Engineer: The target is a RimI-like ribosomal protein S18 acetylase from Micrococcaceae: MTDTQTFSTSIGDLSIELAAPEHYQHVGELTAESYFAAGHFDSPDNEYLDFVRKVAERAAQTEIYVVRREEEIIGSMTLIRAGSDYADIARADELEIRMLSVDPAAQRRGVGRSMVQAAIERARLIPGINAVSLTTGSSWDSARGLYESLGFIHYPERDWFVPNTDIELVVYAYSLQPRRIQPGSR

The starting design is a 65-residue minibinder: MLTEEERNKILEDNVEAVEFIQEKRNSFRGKPAYATFVPYMEKHPDATEEELREEAKKIILAMLL

Co-folded model of the target and the binder:
């Protein structure tokens, strides 16, 4: 019974729930459209966008959440454990967020915040998880600002660098247990 | 304009960066690292080093979403 979750949001008419198979096509389209709209791809048929469209395959190794307003899906995110093919930086006791996207047409500033808050709440329900983690580009000020405002901490020792570029990936984590004895988190 | 050797160096630098990301993100593993940049370079034979490196950076940033 641990695979069905619905989370309330601070935006009263929205809910966040685990994606069902009937959602997968829309999730793939939403995520790919959001990435394309960010301006980094020459074509919506770019091969790197195919990865985000393989939602059923992703759902087999991860938990995919959707944001709904009534029957309309306006956002999604993927929550990932270490050992999954989808994990970038997750340690064994971390729940990693990837592919967080909001429908460009729905452009609500609070949706992304509500999704990250739901990920934190989800992590509290998983035995053995002590933090939520993610990585983002060092120059992505809006994303970094969002995470910092929610209490995520930048861990510079976990940052990584793409060779032959000036691109640095920064790692953020939110500790679920900010007690005086917190091994490996902070 | 850039020599063929100079253009090849820019391509090789981009391929190395893309392959690094492909290894870190398992789901991109095995895809041709040059698939998006080579067509751009072919369409822009007169591109400056700055223009080529800016495009290469855009490709890398897109893979990091």
């Amino acid at each position: 019974m641990t695979d069905t979750q619905t989370f309330s949001t601070s935006i009263g008419d929205l809910s966040i729930e685990l994606a069902a198979p009937e959602h997968y096509q829309h999730v793939g389209e939403l995520t790919a459209e959001s990435y394309f709209a960010a301006g980094h791809f020459d074509s919506p048929d770019n091969e790197y966008l195919d990865f985000v469209r393989k939602v059923a395959e992703r759902a087999a190794q991860t938990e995919i959440y959707v944001v709904r307003r009534e029957e309309e899906i306006i956002g999604s995110m993927t929550l990932i454990r270490a050992g999954s093919d989808y994990a970038d930086i997750a340690r064994a006791d971390e729940l990693e967020i990837r592919m967080l996207s909001v429908d460009p047409a729905a452009q609500r500033r609070g949706v992304g915040r509500s999704m990250v808050q739901a990920a934190i709440e989800r992590a509290r329900l998983i035995p053995g998880i002590n933090a939520v983690s993610l990585t983002t580009g060092s120059s992505w000020d809006s994303a970094r600002g969002l995470y910092e405002s929610l209490g995520f901490i930048h861990y510079p020792e976990r940052d990584w660098f793409v060779p032959n570029t000036d691109i640095e990936l920064v790692v953020y984590a939110y500790s679920l247990q900010p007690r005086r004895i917190q091994p490996g988190s902070r | 304009m850039l020599t063929e050797e100079e253009r090849n160096k820019i391509l090789e630098d981009n391929v190395e960066a893309v392959e690094f990301i492909q290894e870190k993100r398992n789901s991109f593993r095995g895809k041709p690292a040059y698939a998006t940049f080579v067509p751009y370079m072919e369409k822009h034979p007169d591109a400056t080093e700055e223009e080529l490196r800016e495009e290469a950076k855009k490709i890398i940033l897109a893979m990091l979403l």

Where does it sit?

Analyst: Its first helix lies along target Trp160 to Asn164, the following loop faces acidic Asp85 and Asp88, and its second helix meets aromatic Tyr48 and Phe51. Its third helix and tail reach target Tyr35, His40, Phe41 and Ile167. All structures and outcomes here are computed, with no measurement to confirm them.

Engineer: Binder Val18 grazes target Tyr48, Lys24 rests on target Trp160, and Phe28 meets target Tyr48 and Phe51. Does Val18Tyr+Lys24Leu+Phe28Ile leave binding unchanged?

Analyst: No, predicted binding drops sharply, so the start remains the reference, our running best. No reliable pose emerges to explain why.

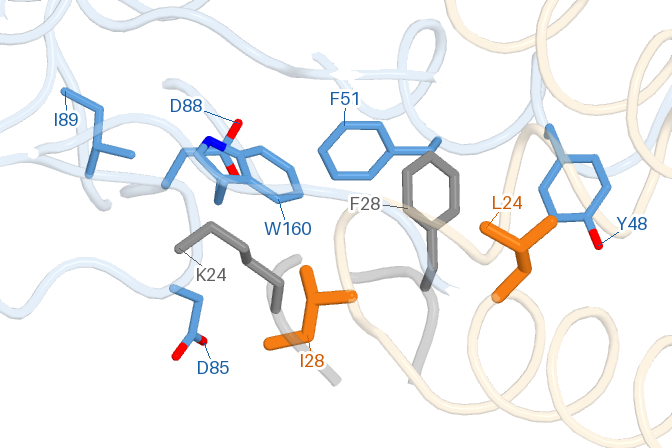
Lys24Leu and Phe28Ile overlaid on the reference pose near target Trp160, Tyr48 and Phe51, with old side chains gray, new ones orange and target residues blue. Each close-up shows one of several predicted models, with close polar atoms joined by dashes; the discussion ignores those that don't recur across predictions.

Engineer: Binder Asn26 touches target Asp85, Glu55 sits near like-charged target Asp42, and Ile60 contacts target Val162 and Ile167. Is Asn26Met+Glu55Asp+Ile60Gln tighter or looser?

Analyst: Far looser, as modelled, with no dependable placement. Polar glutamine may suit that greasy patch poorly.

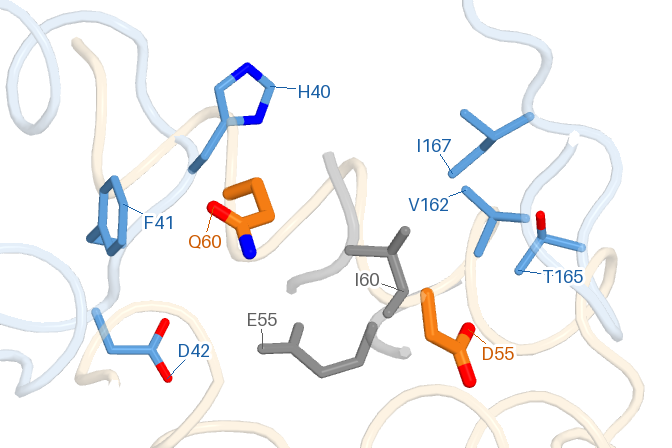
Ile60Gln and Glu55Asp overlaid on the reference pose near target Asp42, Val162 and Ile167.

Engineer: Binder Phe20 lies against target Trp160, Val162 and Pro163. Is Phe20Leu+Lys24Ile+Asn26Tyr likely to gain or lose affinity?

Analyst: It is predicted to lose heavily. The pose is uncertain, but leucine may cover those residues less well than a flat ring.

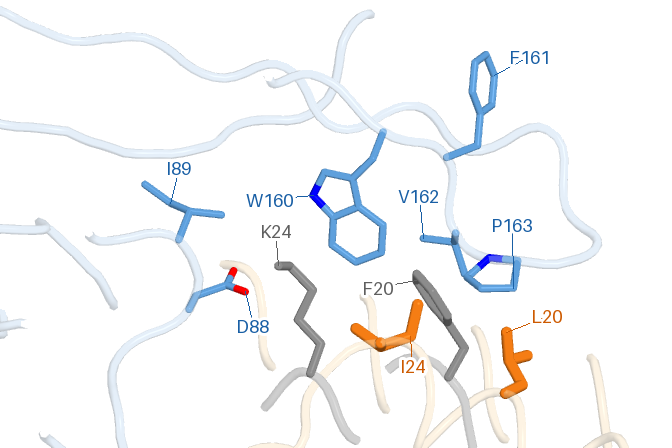
Phe20Leu and Lys24Ile beside target Trp160, Val162 and Pro163.

Engineer: Phe20Ile+Phe28Tyr+Ala35Gly changes both those phenylalanines and an alanine without steady contact. Gain or loss?

Analyst: A large predicted loss, with no settled pose. Glycine might loosen the second helix, though its effect isn't isolated.

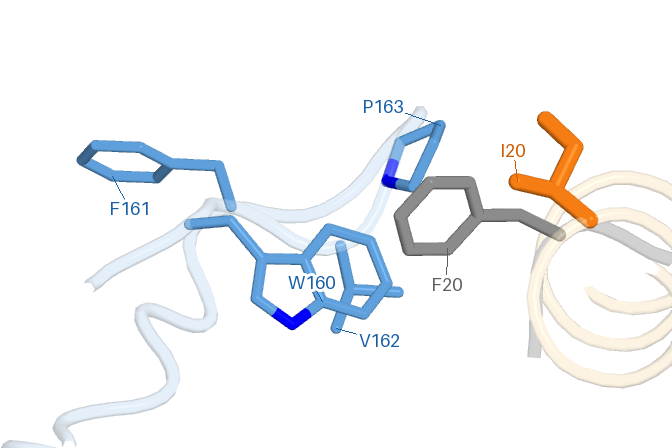
Phe20Ile beside target Trp160, Val162 and Pro163.

Engineer: Binder Met63 leans on target Tyr48. With Phe20Tyr+Glu55Asp+Met63Arg, would the complex be more or less stable?

Analyst: Much less stable, by prediction. The new contacts are unresolved; burying arginine's charge could be costly.

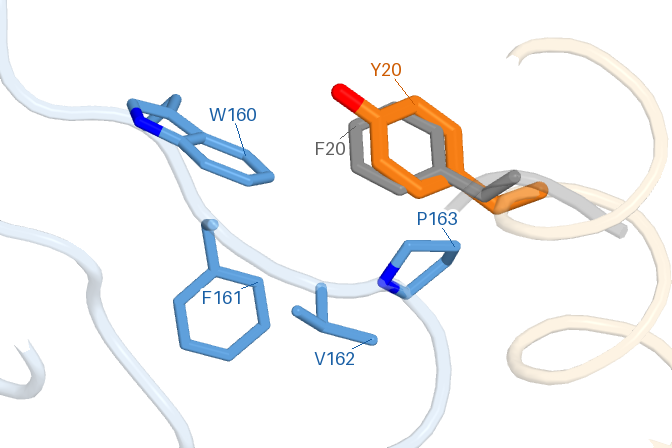
Phe20Tyr overlaid on the reference pose near target Trp160 and Pro163.

Engineer: Binder Arg25 forms a salt bridge with target Asp88, close to positive target Arg98. Describe the affinity change from Phe20Trp+Arg25Lys+Phe28Val.

Analyst: Predicted affinity falls. Lysine keeps the charge and tryptophan stays aromatic, so shape may matter, but no trustworthy pose supports that.

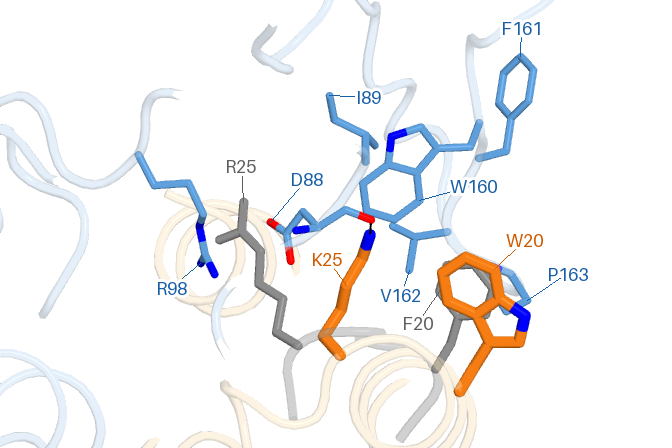
Phe20Trp and Arg25Lys near target Trp160, Asp88 and Arg98.

Engineer: Binder Asn8 has no steady partner, while Ala62 nestles against target His40 and Phe41. Does Asn8Asp+Ala62Ser+Met63Phe leave binding unchanged?

Analyst: No, computed binding goes far down, leaving the placement unclear. Added polarity and bulk may disturb the third helix's fit.

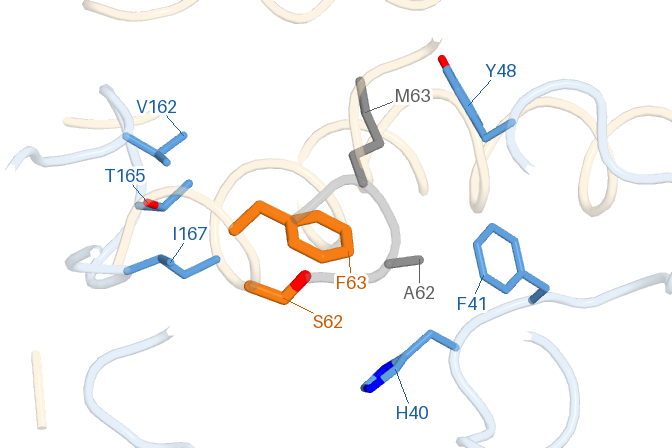
Ala62Ser and Met63Phe overlaid on the reference pose near target His40, Phe41 and Tyr48.

Engineer: Binder Glu16 hydrogen-bonds to target Asn164. Is Glu16Leu+Arg25Trp+Glu55Asp tighter or looser than the reference?

Analyst: Far looser in the prediction, without a reliable pose. Giving up that bond and the bridge to target Asp88 may contribute.

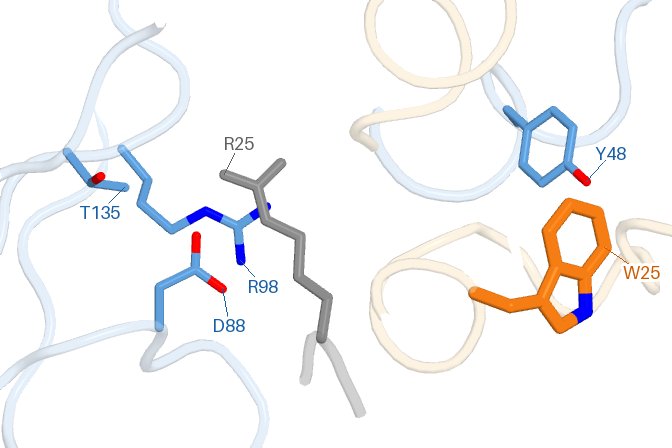
Arg25Trp overlaid on the reference pose near target Asp88 and Arg98.

Engineer: Binder Glu23 lacks steady contact, Asn26 touches target Asp85, and Phe28 meets target Tyr48 and Phe51. Should Glu23Lys+Asn26Lys+Phe28Pro gain or lose affinity?

Analyst: It is expected to gain, and becomes the reference. Binder Lys23 has no steady partner, while Lys26 and Pro28 only brush target Asp85 and Phe51, respectively. These contacts don't explain the gain. Positive charge may suit the acidic surroundings, or proline the start of the helix.

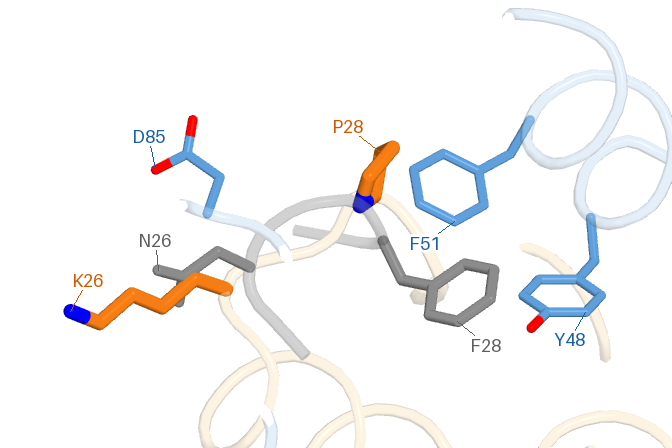
Phe28Pro and Asn26Lys near target Tyr48, Phe51 and Asp85.

Engineer: Binder Arg29 grazes target Phe51, Pro32 has no steady contact, and Lys58 touches target His40. Is Arg29Ala+Pro32Ala+Lys58Ser a gain or a loss?

Analyst: A predicted gain, and it carries forward. Both alanines settle against target Tyr48, and Ser58 keeps the His40 contact. The pose shifts: binder Lys26 bridges to target Asp85 and Pro28 reaches target Glu47, while Asp13 loses its backbone bond to target Asn164. Small, helix-friendly alanines may let the second helix approach more closely.

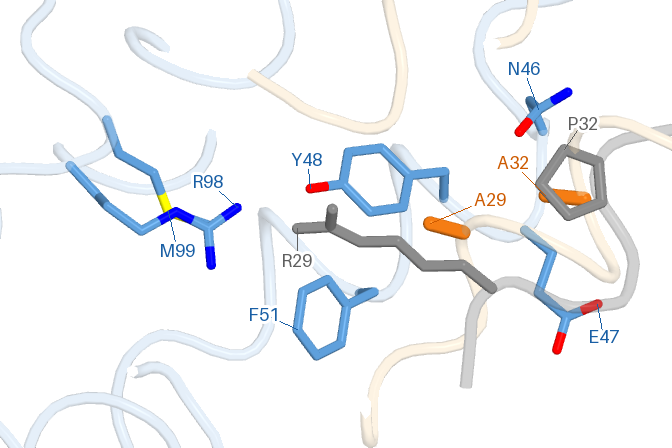
Arg29Ala and Pro32Ala near target Glu47, Tyr48 and Phe51.

Engineer: Binder Ile21 contacts target Val162, Pro28 now meets target Glu47, Tyr48 and Phe51, and Glu55 hydrogen-bonds to target His40. Would Ile21Met+Pro28Trp+Glu55Thr make the complex more or less stable?

Analyst: Far less stable, as computed, with no convincing pose. Tryptophan may be too large for proline's place in this arrangement.

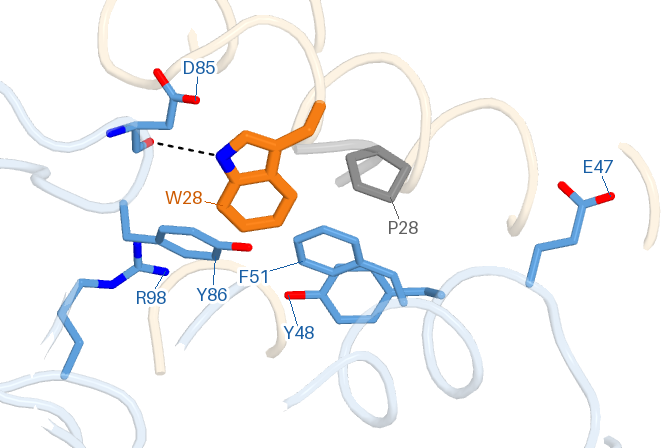
Pro28Trp near target Glu47, Tyr48 and Phe51.

Engineer: Binder Arg25 pairs with target Asp88, Ile59 skims target His40, and Ala62 touches target Phe41. How does Arg25Val+Ile59Val+Ala62Lys change affinity?

Analyst: Predicted affinity falls steeply. Placement is uncertain, but valine cannot keep the salt bridge, and lysine may crowd alanine's spot.

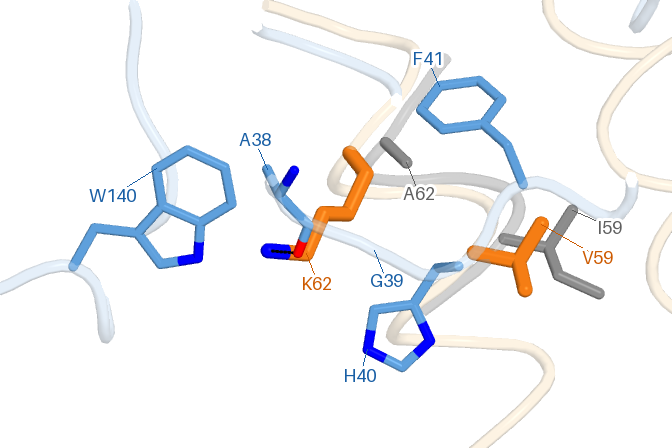
Ala62Lys and Ile59Val near target His40 and Phe41.

Engineer: Binder Asn14 has no steady partner, Lys26 pairs with target Asp85, and Ser58 touches target His40. Does Asn14Phe+Lys26Asn+Ser58Lys leave binding unchanged?

Analyst: No, predicted binding goes up, making this the reference. Phe14 and Asn26 make no steady contact, while Lys58 adds a backbone hydrogen bond to target His40. In a shifted pose, binder Lys23 bonds to target Asp88's backbone, Lys24 trades target Trp160 for a bridge to Asp85, and Asp13 regains its bond to target Asn164. Since two edits restore starting residues, the benefit may lie in the overall repositioning.

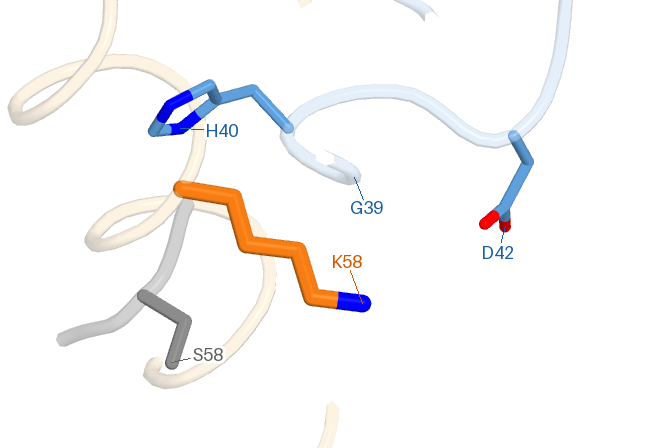
Ser58Lys beside target Gly39, His40 and Asp42.

Engineer: Binder Phe20 now covers target Trp160 and Pro163, Ala29 meets target Phe51, and Ala35 meets target Glu47. Is Phe20Ala+Ala29Arg+Ala35Asp a gain or a loss?

Analyst: A loss, by prediction. Binder Ala20 no longer reaches Trp160, and Asp35 puts negative charge beside Glu47. Arg29 bridges to target Asp88 but approaches positive Arg98. Lost packing and repulsion plausibly outweigh the bridge.

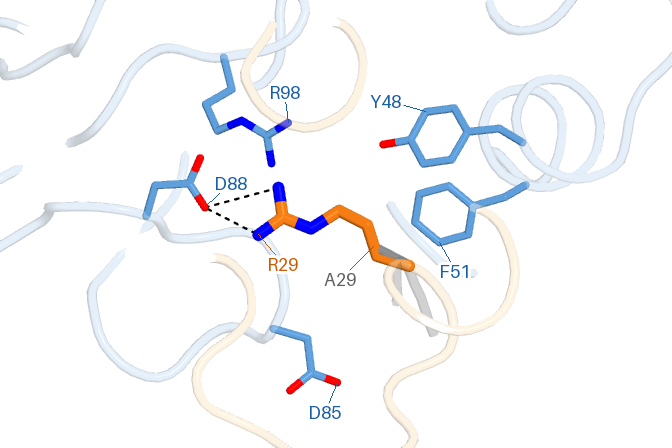
Ala29Arg near target Tyr48, Phe51, Asp88 and Arg98.

Engineer: Binder Leu61 contacts target His40 and Ile167, and Ala62 meets target His40, Phe41 and Tyr48. Leu65 touches target Tyr35 and Trp140, with a backbone bond to Arg98. Would Leu61His+Ala62Tyr+Leu65Arg make the complex more or less stable?

Analyst: Much less stable, as modelled. Binder His61 abandons leucine's partners for Trp140, which Arg65 loses. Tyr62 spreads onto target Tyr35 and Ala38 but leaves Tyr48. Compact, nonpolar residues probably fit here better.

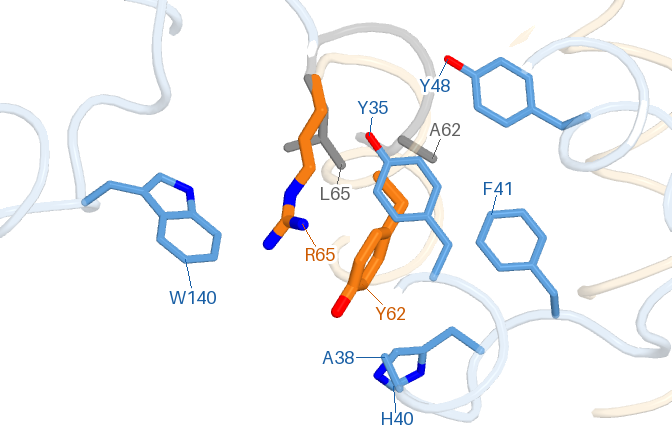
Ala62Tyr and Leu65Arg near target Tyr35, His40, Phe41 and Trp140.

Engineer: Binder Glu55 sits near target Asp42, and Lys57 bridges to target Asp166 while touching Ile167. Is Glu55Arg+Lys57His+Leu65Ile tighter or looser?

Analyst: Predicted to be far looser. Binder Arg55 gains a bridge to Asp42, and Ile65 still touches target Tyr35 and Trp140, but its backbone bond moves from Arg98 to Tyr35. His57 swaps the Asp166 bridge for a hydrogen bond, and binder Lys23, Lys24 and Lys58 lose their polar links. One new bridge apparently cannot repay those losses.

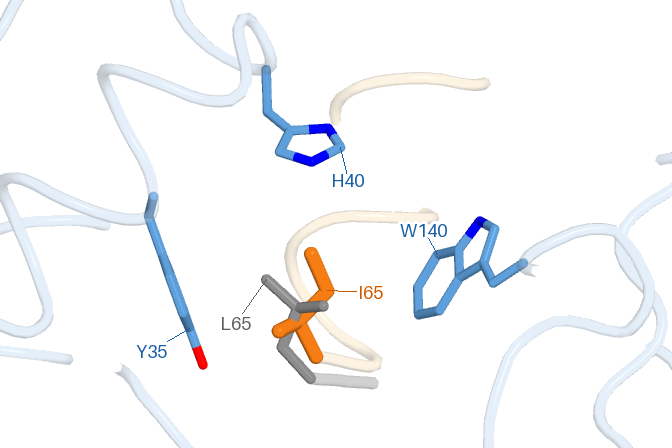
Leu65Ile near target Tyr35, His40 and Trp140.

Engineer: Which design ranks best overall?

Analyst: The one differing from the start by Asn14Phe+Glu23Lys+Phe28Pro+Arg29Ala+Pro32Ala, with far better predicted binding: MLTEEERNKILEDFVEAVEFIQKKRNSPAGKAAYATFVPYMEKHPDATEEELREEAKKIILAMLL

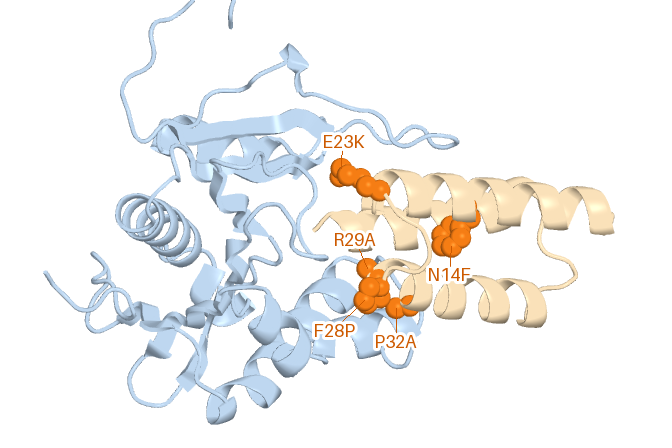
The final complex, with the target pale blue, the binder pale orange and side chains differing from the start as orange spheres.

Engineer: What does this target want from a binder?

Analyst: Edits come in groups, so individual preferences are inferred. The predictions favor binder Phe20 and Ile21 against the target's Trp160 patch, and small residues at binder positions 28, 29 and 32 against target Tyr48 and Phe51. The binder's far end does best with nonpolar Ile60, Leu61, Met63, Leu64 and Leu65 around a small Ala62.

Around that packing, they favor binder lysines at 23, 24 and 57 facing target Asp88, Asp85 and Asp166, with hydrogen bonds from binder Asp13 and Glu16 to target Asn164 and from Lys58 to target His40. They disfavor variants that replace binder Phe20 or Arg25, enlarge Ala62, add polarity to the nonpolar end, or place an acid beside target Glu47.